# Nanobody edits against a Mesorhizobium DUF982 protein

The target was a DUF982 domain-containing protein from Mesorhizobium.

Target sequence: MTDRKSFDSPVKLQVGGDKTLRTVKSVEGACEVLIDWPHARRGPFYQSAREVVEAAIAGTATPQQAREAFAALAAHAGVIVDE

Starting nanobody, numbered sequentially along the chain: QVQLVESGGGSVQAGGSLRLSCAASGNSFSILNAGWFRQAPGKEREGVAALVAANGASYYADSVKGRFTVSLDNAKNTVYLQMNSLKPEDTALYYCAAYIKRRLSDSGETEYKFYWGQGTQVTVSA

A model of the two together, with the target as the first chain:
Amino acid sequence: MTDRKSFDSPVKLQVGGDKTLRTVKSVEGACEVLIDWPHARRGPFYQSAREVVEAAIAGTATPQQAREAFAALAAHAGVIVDE
Amino acid sequence: QVQLVESGGGSVQAGGSLRLSCAASGNSFSILNAGWFRQAPGKEREGVAALVAANGASYYADSVKGRFTVSLDNAKNTVYLQMNSLKPEDTALYYCAAYIKRRLSDSGETEYKFYWGQGTQVTVSA
């Protein structure tokens, strides 16, 4: 695992009212999606994604760990596009 | 493919405890993120607990913090939910869910997929 904060493979989402494809390639990209995550949908899977993404930004978790937590949130929320 | 099967549900008096189990079975897989959800009659499904397998960190809905504990036994590929100090408000159908990485034996390709169990009923009487 490199320290570039890039994911080994992107996480693809369909977001917004028009279902626009979003391709998230990095810890920073995941953070941007989480900032806009609906407050009503911020349960335990959101909490885990935010915490691991923040840890990866700080260098105490790997980018792949952040990808895994973020993708789990997106999959649970039903917005992930085929992996 | 991977299959999640919950067990351990039942009826209990308020103040009691139950432990739910969720066994994952299949070939060549690892659990990346796992958790529990619940749905009471007439309500939306809500997240109860989540666990990150890589570091063991756990996260909980406010309504269950301090009473419920999620854990993972990697050797058994089983996710647990220990529920203590149960209240009538905890009555619901409880679902196991997991985000799973799987290596396909014929191609060597990696698949990531979110799986749900069928649910186990928990009923807490006053």

All structures and binding outcomes described here came from computation, and none was measured.

## Variant 1

Threonine in place of Asn33, in the binder's CDR1, was predicted to be tolerated. Asparagine lay against target Ala72, and threonine kept that contact while also reaching Phe45. This brought no clear benefit, so the starting design remained the running best.

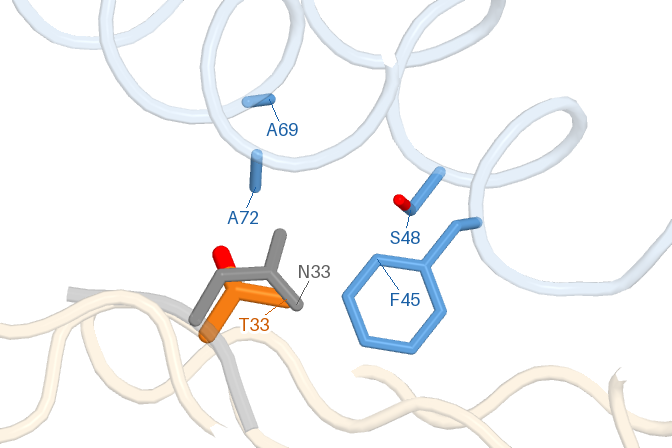
Threonine in place of Asn33 near target Phe45 and Ala72, with the old side chain gray, the new one orange and target residues blue. Here and below, any dashes link polar atoms that lie close in one sampled model; the description keeps to bonds found in a majority of the models.

## Variant 2

Threonine in place of Ser30, also in CDR1, left predicted binding essentially unchanged. Neither residue made lasting contact with the target. Elsewhere, binder Tyr99 lost its hydrogen bond to target Glu83 at no evident cost. The edit was not kept.

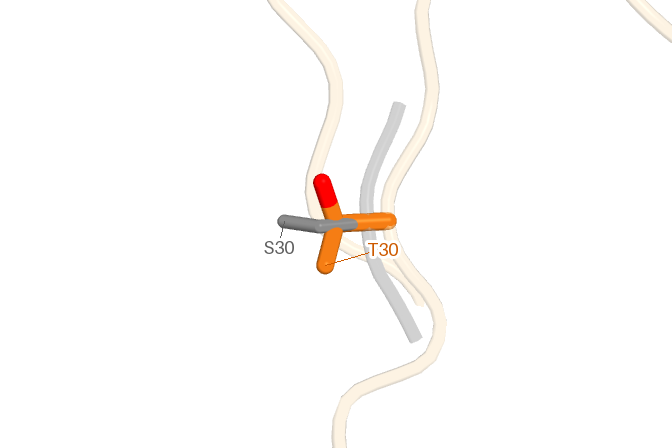
Threonine in place of Ser30, with no target residue near enough to draw.

## Variant 3

Leucine in place of Tyr99, in CDR3, was predicted to be severely damaging and was dropped. Tyrosine had covered the target's helical patch of Ala71, Ala72 and Ala75 and hydrogen-bonded to Glu83. With leucine, which is shorter and has no polar tip, the binder could not be placed reliably.

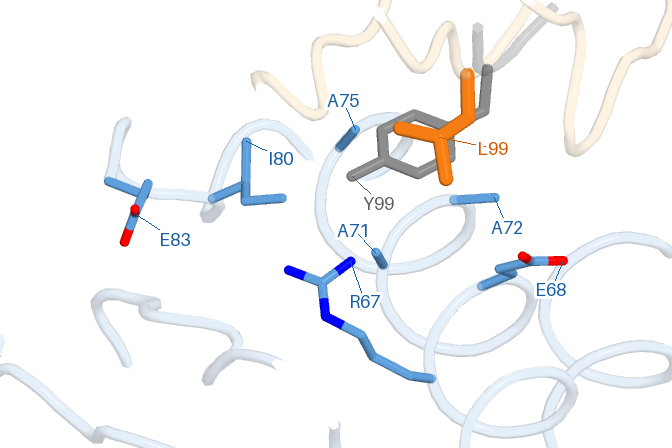
Leucine in place of Tyr99, with target Ala71, Ala72, Ala75 and Glu83.

## Variant 4

Arginine in place of Tyr99 ranked about level with the running best and was not adopted. It retained only Ala72 of the target's alanine patch but formed salt bridges with Glu68 and Glu83, while binder Tyr112 gained contact with Glu68 and Phe114 with Ala72. These gains may have offset the lost ring and the nearby positive charge of target Arg67.

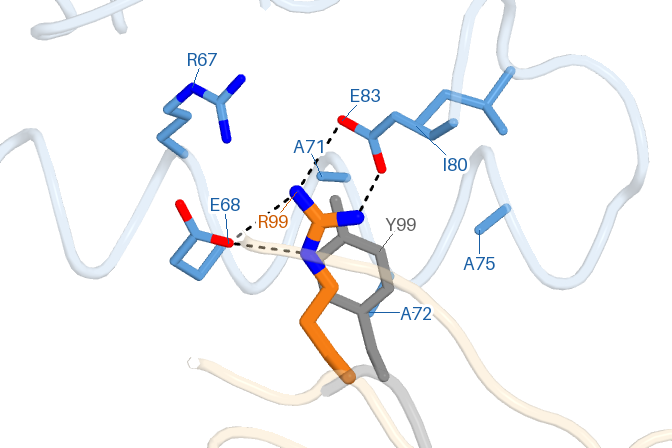
Arginine in place of Tyr99, with target Arg67, Glu68, Ala72 and Glu83.

## Variant 5

Asparagine in place of the binder's Val52, in CDR2, came out ahead in the prediction and entered the running best. Valine had only grazed target Ser48 and the target's own Val52. Asparagine brushed these and Ala69, while binder Tyr99 lost its bond to Glu83. A small amide may suit the neighborhood of a serine hydroxyl, but such light contacts did not explain the gain.

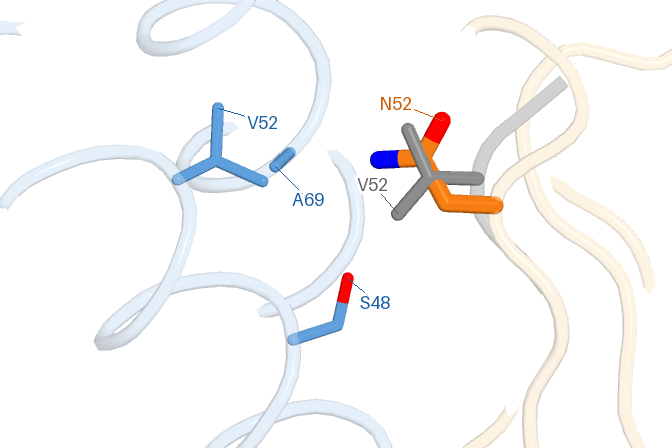
Asparagine in place of binder Val52, with target Ser48, Val52 and Ala69.

## Variant 6

Valine in place of Arg103 and tyrosine in place of Asp106, both in CDR3, together improved predicted binding and were carried forward. Neither position engaged the target consistently before or after. Removing the charges might have changed the loop's preferred shape, but the contacts offered no explanation, and neither edit could be credited alone.

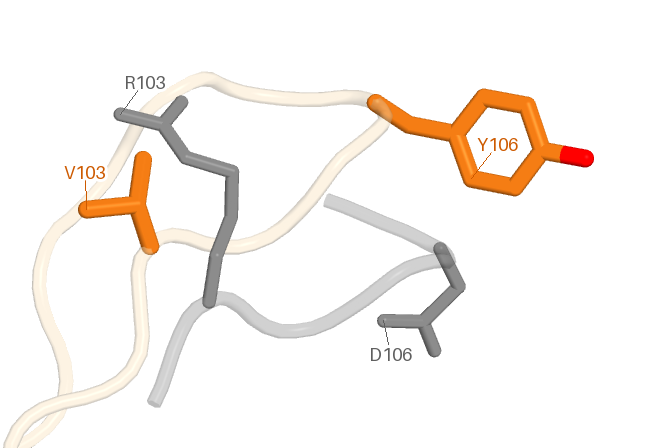
Valine in place of Arg103 and tyrosine in place of Asp106, with no target residue within drawing range.

## Variant 7

Aspartate in place of Tyr112, in CDR3, was strongly disfavored by the calculation and was discarded. The tyrosine had hydrogen-bonded to target Gln64. Aspartate formed a salt bridge with Arg67 instead, but also sat close to the negatively charged Glu68. Repulsion and the loss of tyrosine's reach probably outweighed the new pairing.

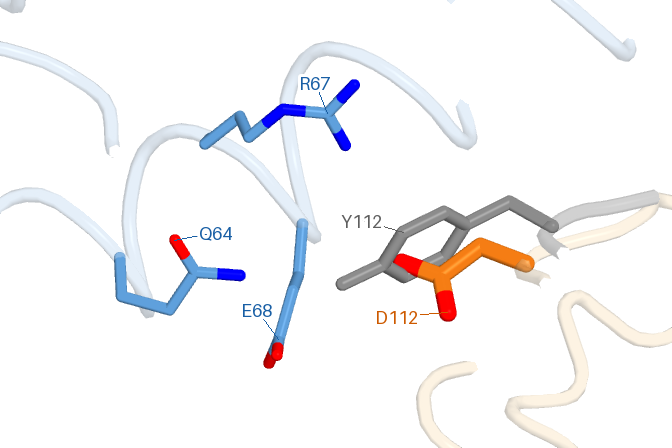
Aspartate in place of Tyr112, with target Gln64, Arg67 and Glu68.

## Variant 8

Aspartate in place of Tyr99 ranked far lower and was set aside. Coverage of the target's alanine patch shrank to a glancing contact with Ala72, and binder Phe114 came away from target Phe45. A short carboxylate seemed a poor match for a nonpolar surface flanked by glutamates.

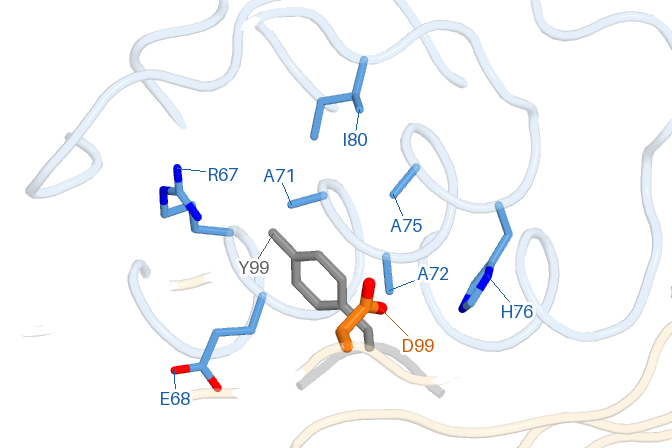
Aspartate in place of Tyr99, with target Glu68, Ala71, Ala72 and Ala75.

## Variant 9

Valine in place of Ala54, in CDR2, combined with leucine in place of Tyr112, came out far behind in the prediction. Neither was kept. Alanine had skimmed target Gln65, and valine added only a light touch on Glu68. Leucine gave up the hydrogen bond to Gln64 for faint contacts with Arg67 and Glu83.

Binder Tyr99 gained a hydrogen bond to target Arg67 but left Ala75, and binder Phe114 lost Phe45. Losing Tyr112 was a plausible cause, given variant 7, although the two edits were not separated.

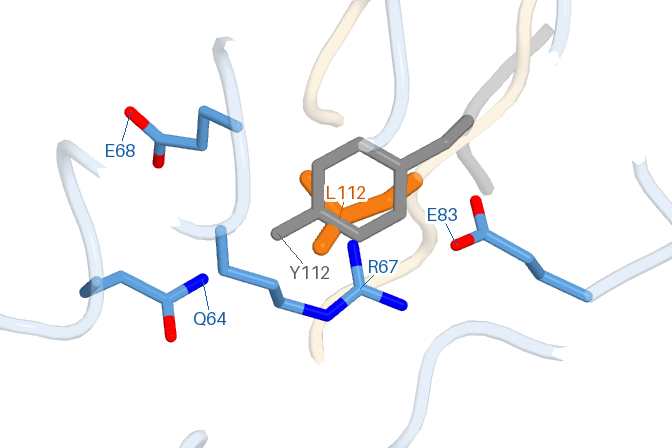
Leucine in place of Tyr112, with target Gln64, Arg67, Glu68 and Glu83.

## Variant 10

Leucine in place of Tyr59, in CDR2, sharply reduced predicted binding and was rejected. The tyrosine had rested against target Pro44, Gln47, Ser48 and Glu51, hydrogen-bonding to the last. Leucine yielded no dependable model of the complex, suggesting that this mostly polar surface needed more than a hydrophobic side chain.

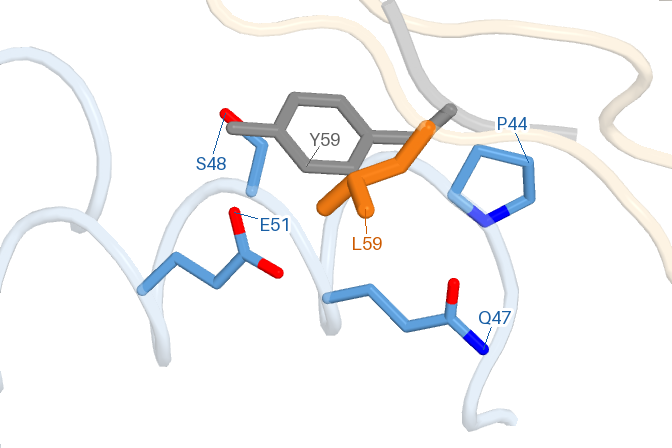
Leucine in place of Tyr59, with target Pro44, Gln47, Ser48 and Glu51.

## Variant 11

Phenylalanine in place of Tyr99 was predicted to be highly damaging and was not retained. The ring still covered target Ala71, Ala72 and Ala75, but binder Tyr60, in the framework, lost its backbone hydrogen bond to Gln47. Only a hydroxyl had been removed, and it made no hydrogen bond to the target in this running best, so the local contacts did not account for so large a drop.

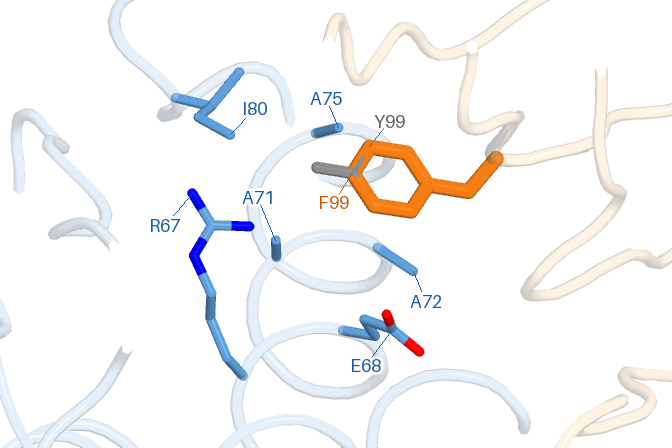
Phenylalanine in place of Tyr99, with target Ala71, Ala72 and Ala75.

## Variant 12

Threonine in place of Asn33, now alongside Asn52, Val103 and Tyr106, was predicted to be advantageous and joined the running best. The side chain traded target Ala72 for Phe45, whose ring is a reasonable partner for threonine's methyl group. Binder Asn52 gained a hydrogen bond to target Ser48, Lys101 formed a salt bridge with Glu68, and Tyr112 settled against that same glutamate. Since this edit had been neutral in variant 1, its value apparently depended on the intervening changes.

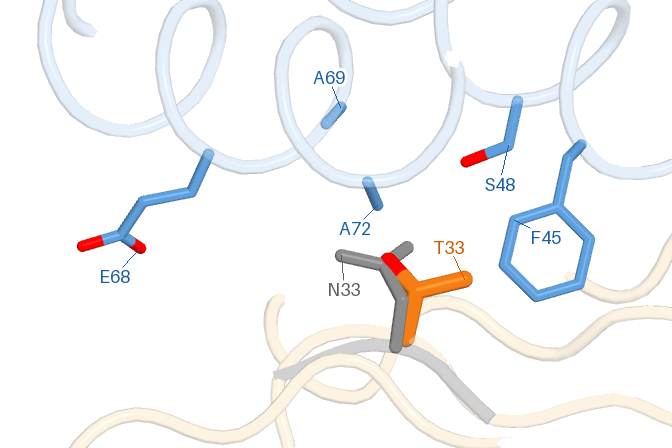
Threonine in place of Asn33, with target Phe45, Ser48, Glu68 and Ala72.

## Variant 13

Valine in place of Leu32 and valine in place of Gly35, both in CDR1, ranked much lower and were abandoned. Leucine had leaned on target Glu68, and glycine had lain just within reach of Phe45. The edited binder found no convincing position. Shortening residue 32 may have removed support, or enlarging residue 35 may have crowded Phe45, but the pair could not distinguish these causes.

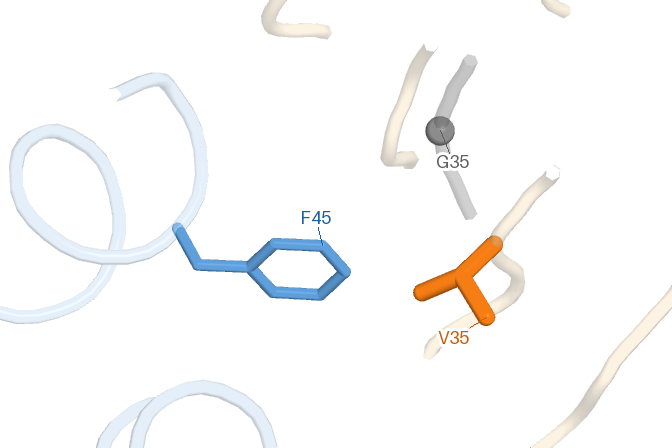
Valine in place of Gly35, with target Phe45.

## Variant 14

Methionine in place of Asn52 was heavily disfavored by the calculation, so asparagine stayed. Methionine lay against target Ser48 and Ala69 but lost the hydrogen bond to Ser48. Binder Lys101 and Tyr112 also lost their contacts with target Glu68. With valine having ranked below asparagine too, the site appeared to prefer a compact polar residue.

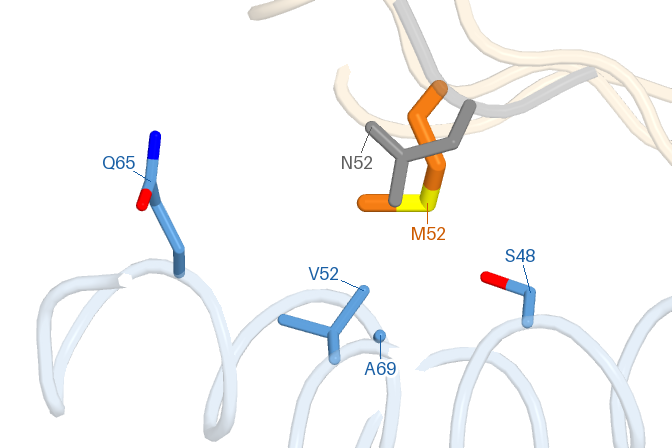
Methionine in place of binder Asn52, with target Ser48, Val52 and Ala69.

## Variant 15

Phenylalanine in place of Tyr99, this time with Thr33 present, again came out far behind in the prediction and was dropped. In this running best the tyrosine did hydrogen-bond to target Glu83. Phenylalanine preserved the alanine contacts but lost that bond, and the salt bridge from binder Lys101 to target Glu68 disappeared. A polar tip seemed to matter, although variants 2, 5 and 11 argued against the Glu83 bond being the whole reason.

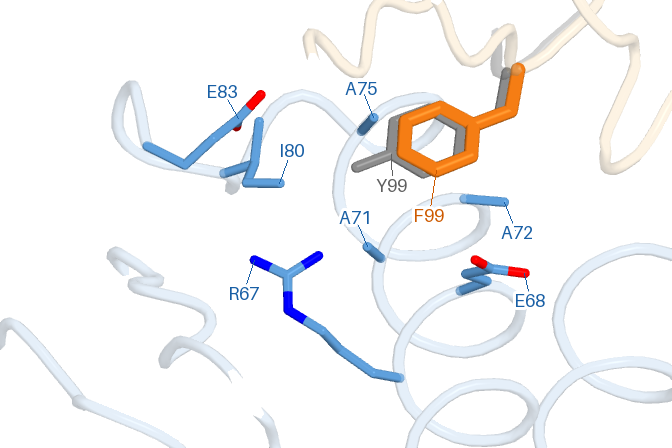
Phenylalanine in place of Tyr99, with target Ala71, Ala72, Ala75 and Glu83.

## Variant 16

Glycine in place of Tyr99 greatly reduced predicted binding and was not kept. The position lost the target's alanine patch and Glu83, and merely grazed Glu68. Binder Thr33 and Phe114 both left target Phe45, and Lys101 lost its salt bridge. New contacts formed from binder Thr33 to Glu68, Tyr112 to Gln64, and the Gly47 backbone to His76. The interface seemed to have shifted around the vacancy without making up for it.

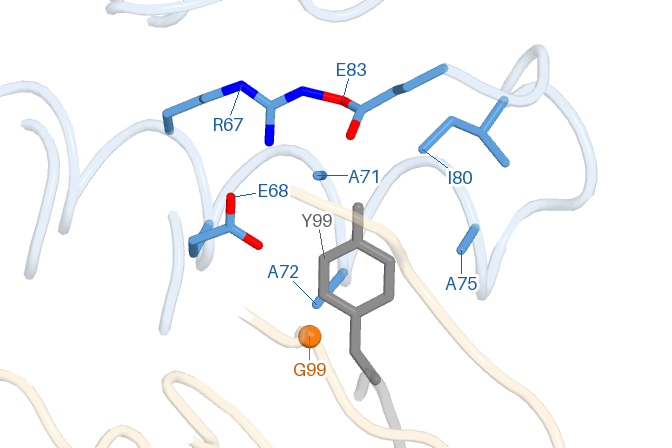
Glycine in place of Tyr99, with target Glu68, Ala71, Ala72, Ala75 and Glu83.

## Variant 17

Isoleucine in place of Tyr59 ranked far lower and was discarded. As with leucine, no trustworthy arrangement of the complex emerged. Neither aliphatic residue could presumably replace a flat ring spanning target Pro44, Gln47 and Ser48 with a hydroxyl bonded to Glu51.

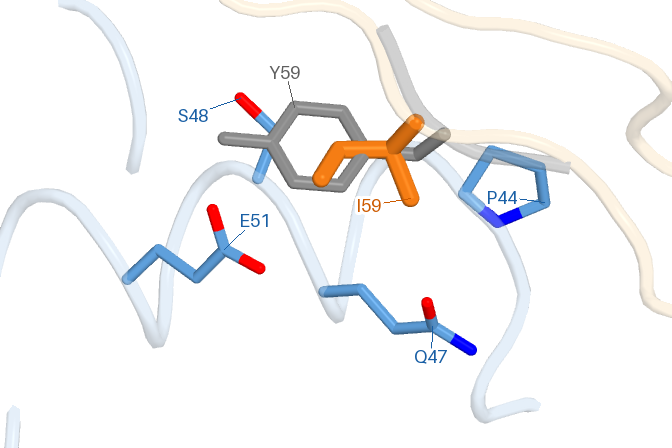
Isoleucine in place of Tyr59, with target Pro44, Gln47, Ser48 and Glu51.

## The best design and what the target favored

The best design was variant 12, carrying Thr33, Asn52, Val103 and Tyr106. It ranked far higher than the start in predicted binding, and its interface was modelled with confidence.

Final sequence: QVQLVESGGGSVQAGGSLRLSCAASGNSFSILTAGWFRQAPGKEREGVAALNAANGASYYADSVKGRFTVSLDNAKNTVYLQMNSLKPEDTALYYCAAYIKRVLSYSGETEYKFYWGQGTQVTVSA

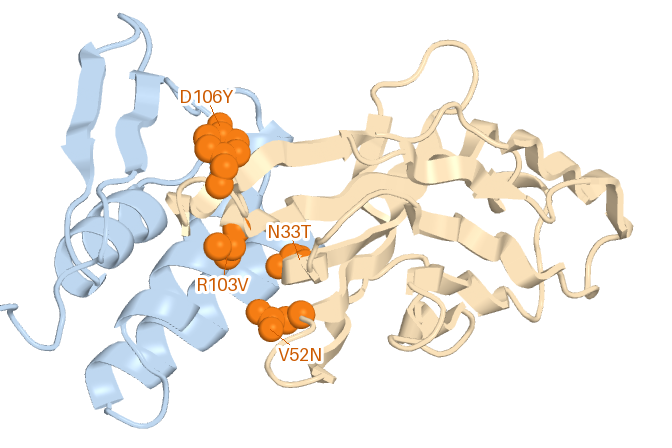
The final complex, with the target pale blue, the binder pale orange and side chains that differ from the start as orange spheres.

The predictions favored tyrosine at binder position 59, across target Pro44, Gln47, Ser48 and Glu51; at 99, over the alanine patch and reaching Glu83; and at 112, against Arg67 and Glu68 with hydrogen bonds to Gln64 and Glu68. At 99, arginine was the only tolerated replacement, suggesting a need for a long side chain ending in a hydrogen-bond donor.

Around these, the calculation preferred a small amide at binder position 52 facing target Ser48 and, with the other retained edits, threonine at 33 beside Phe45. Binder Phe37, Ala50 and Phe114 also enclosed target Phe45, and Lys101 paired with Glu68, though none of these was varied. Val103 and Tyr106 were favored as a pair, without steady target contact.

The predictions argued against leucine or isoleucine at binder position 59; leucine, phenylalanine, aspartate or glycine at 99; aspartate at 112; and methionine at 52. Valines at 32 and 35, and Val54 with Leu112, were disfavored as pairs.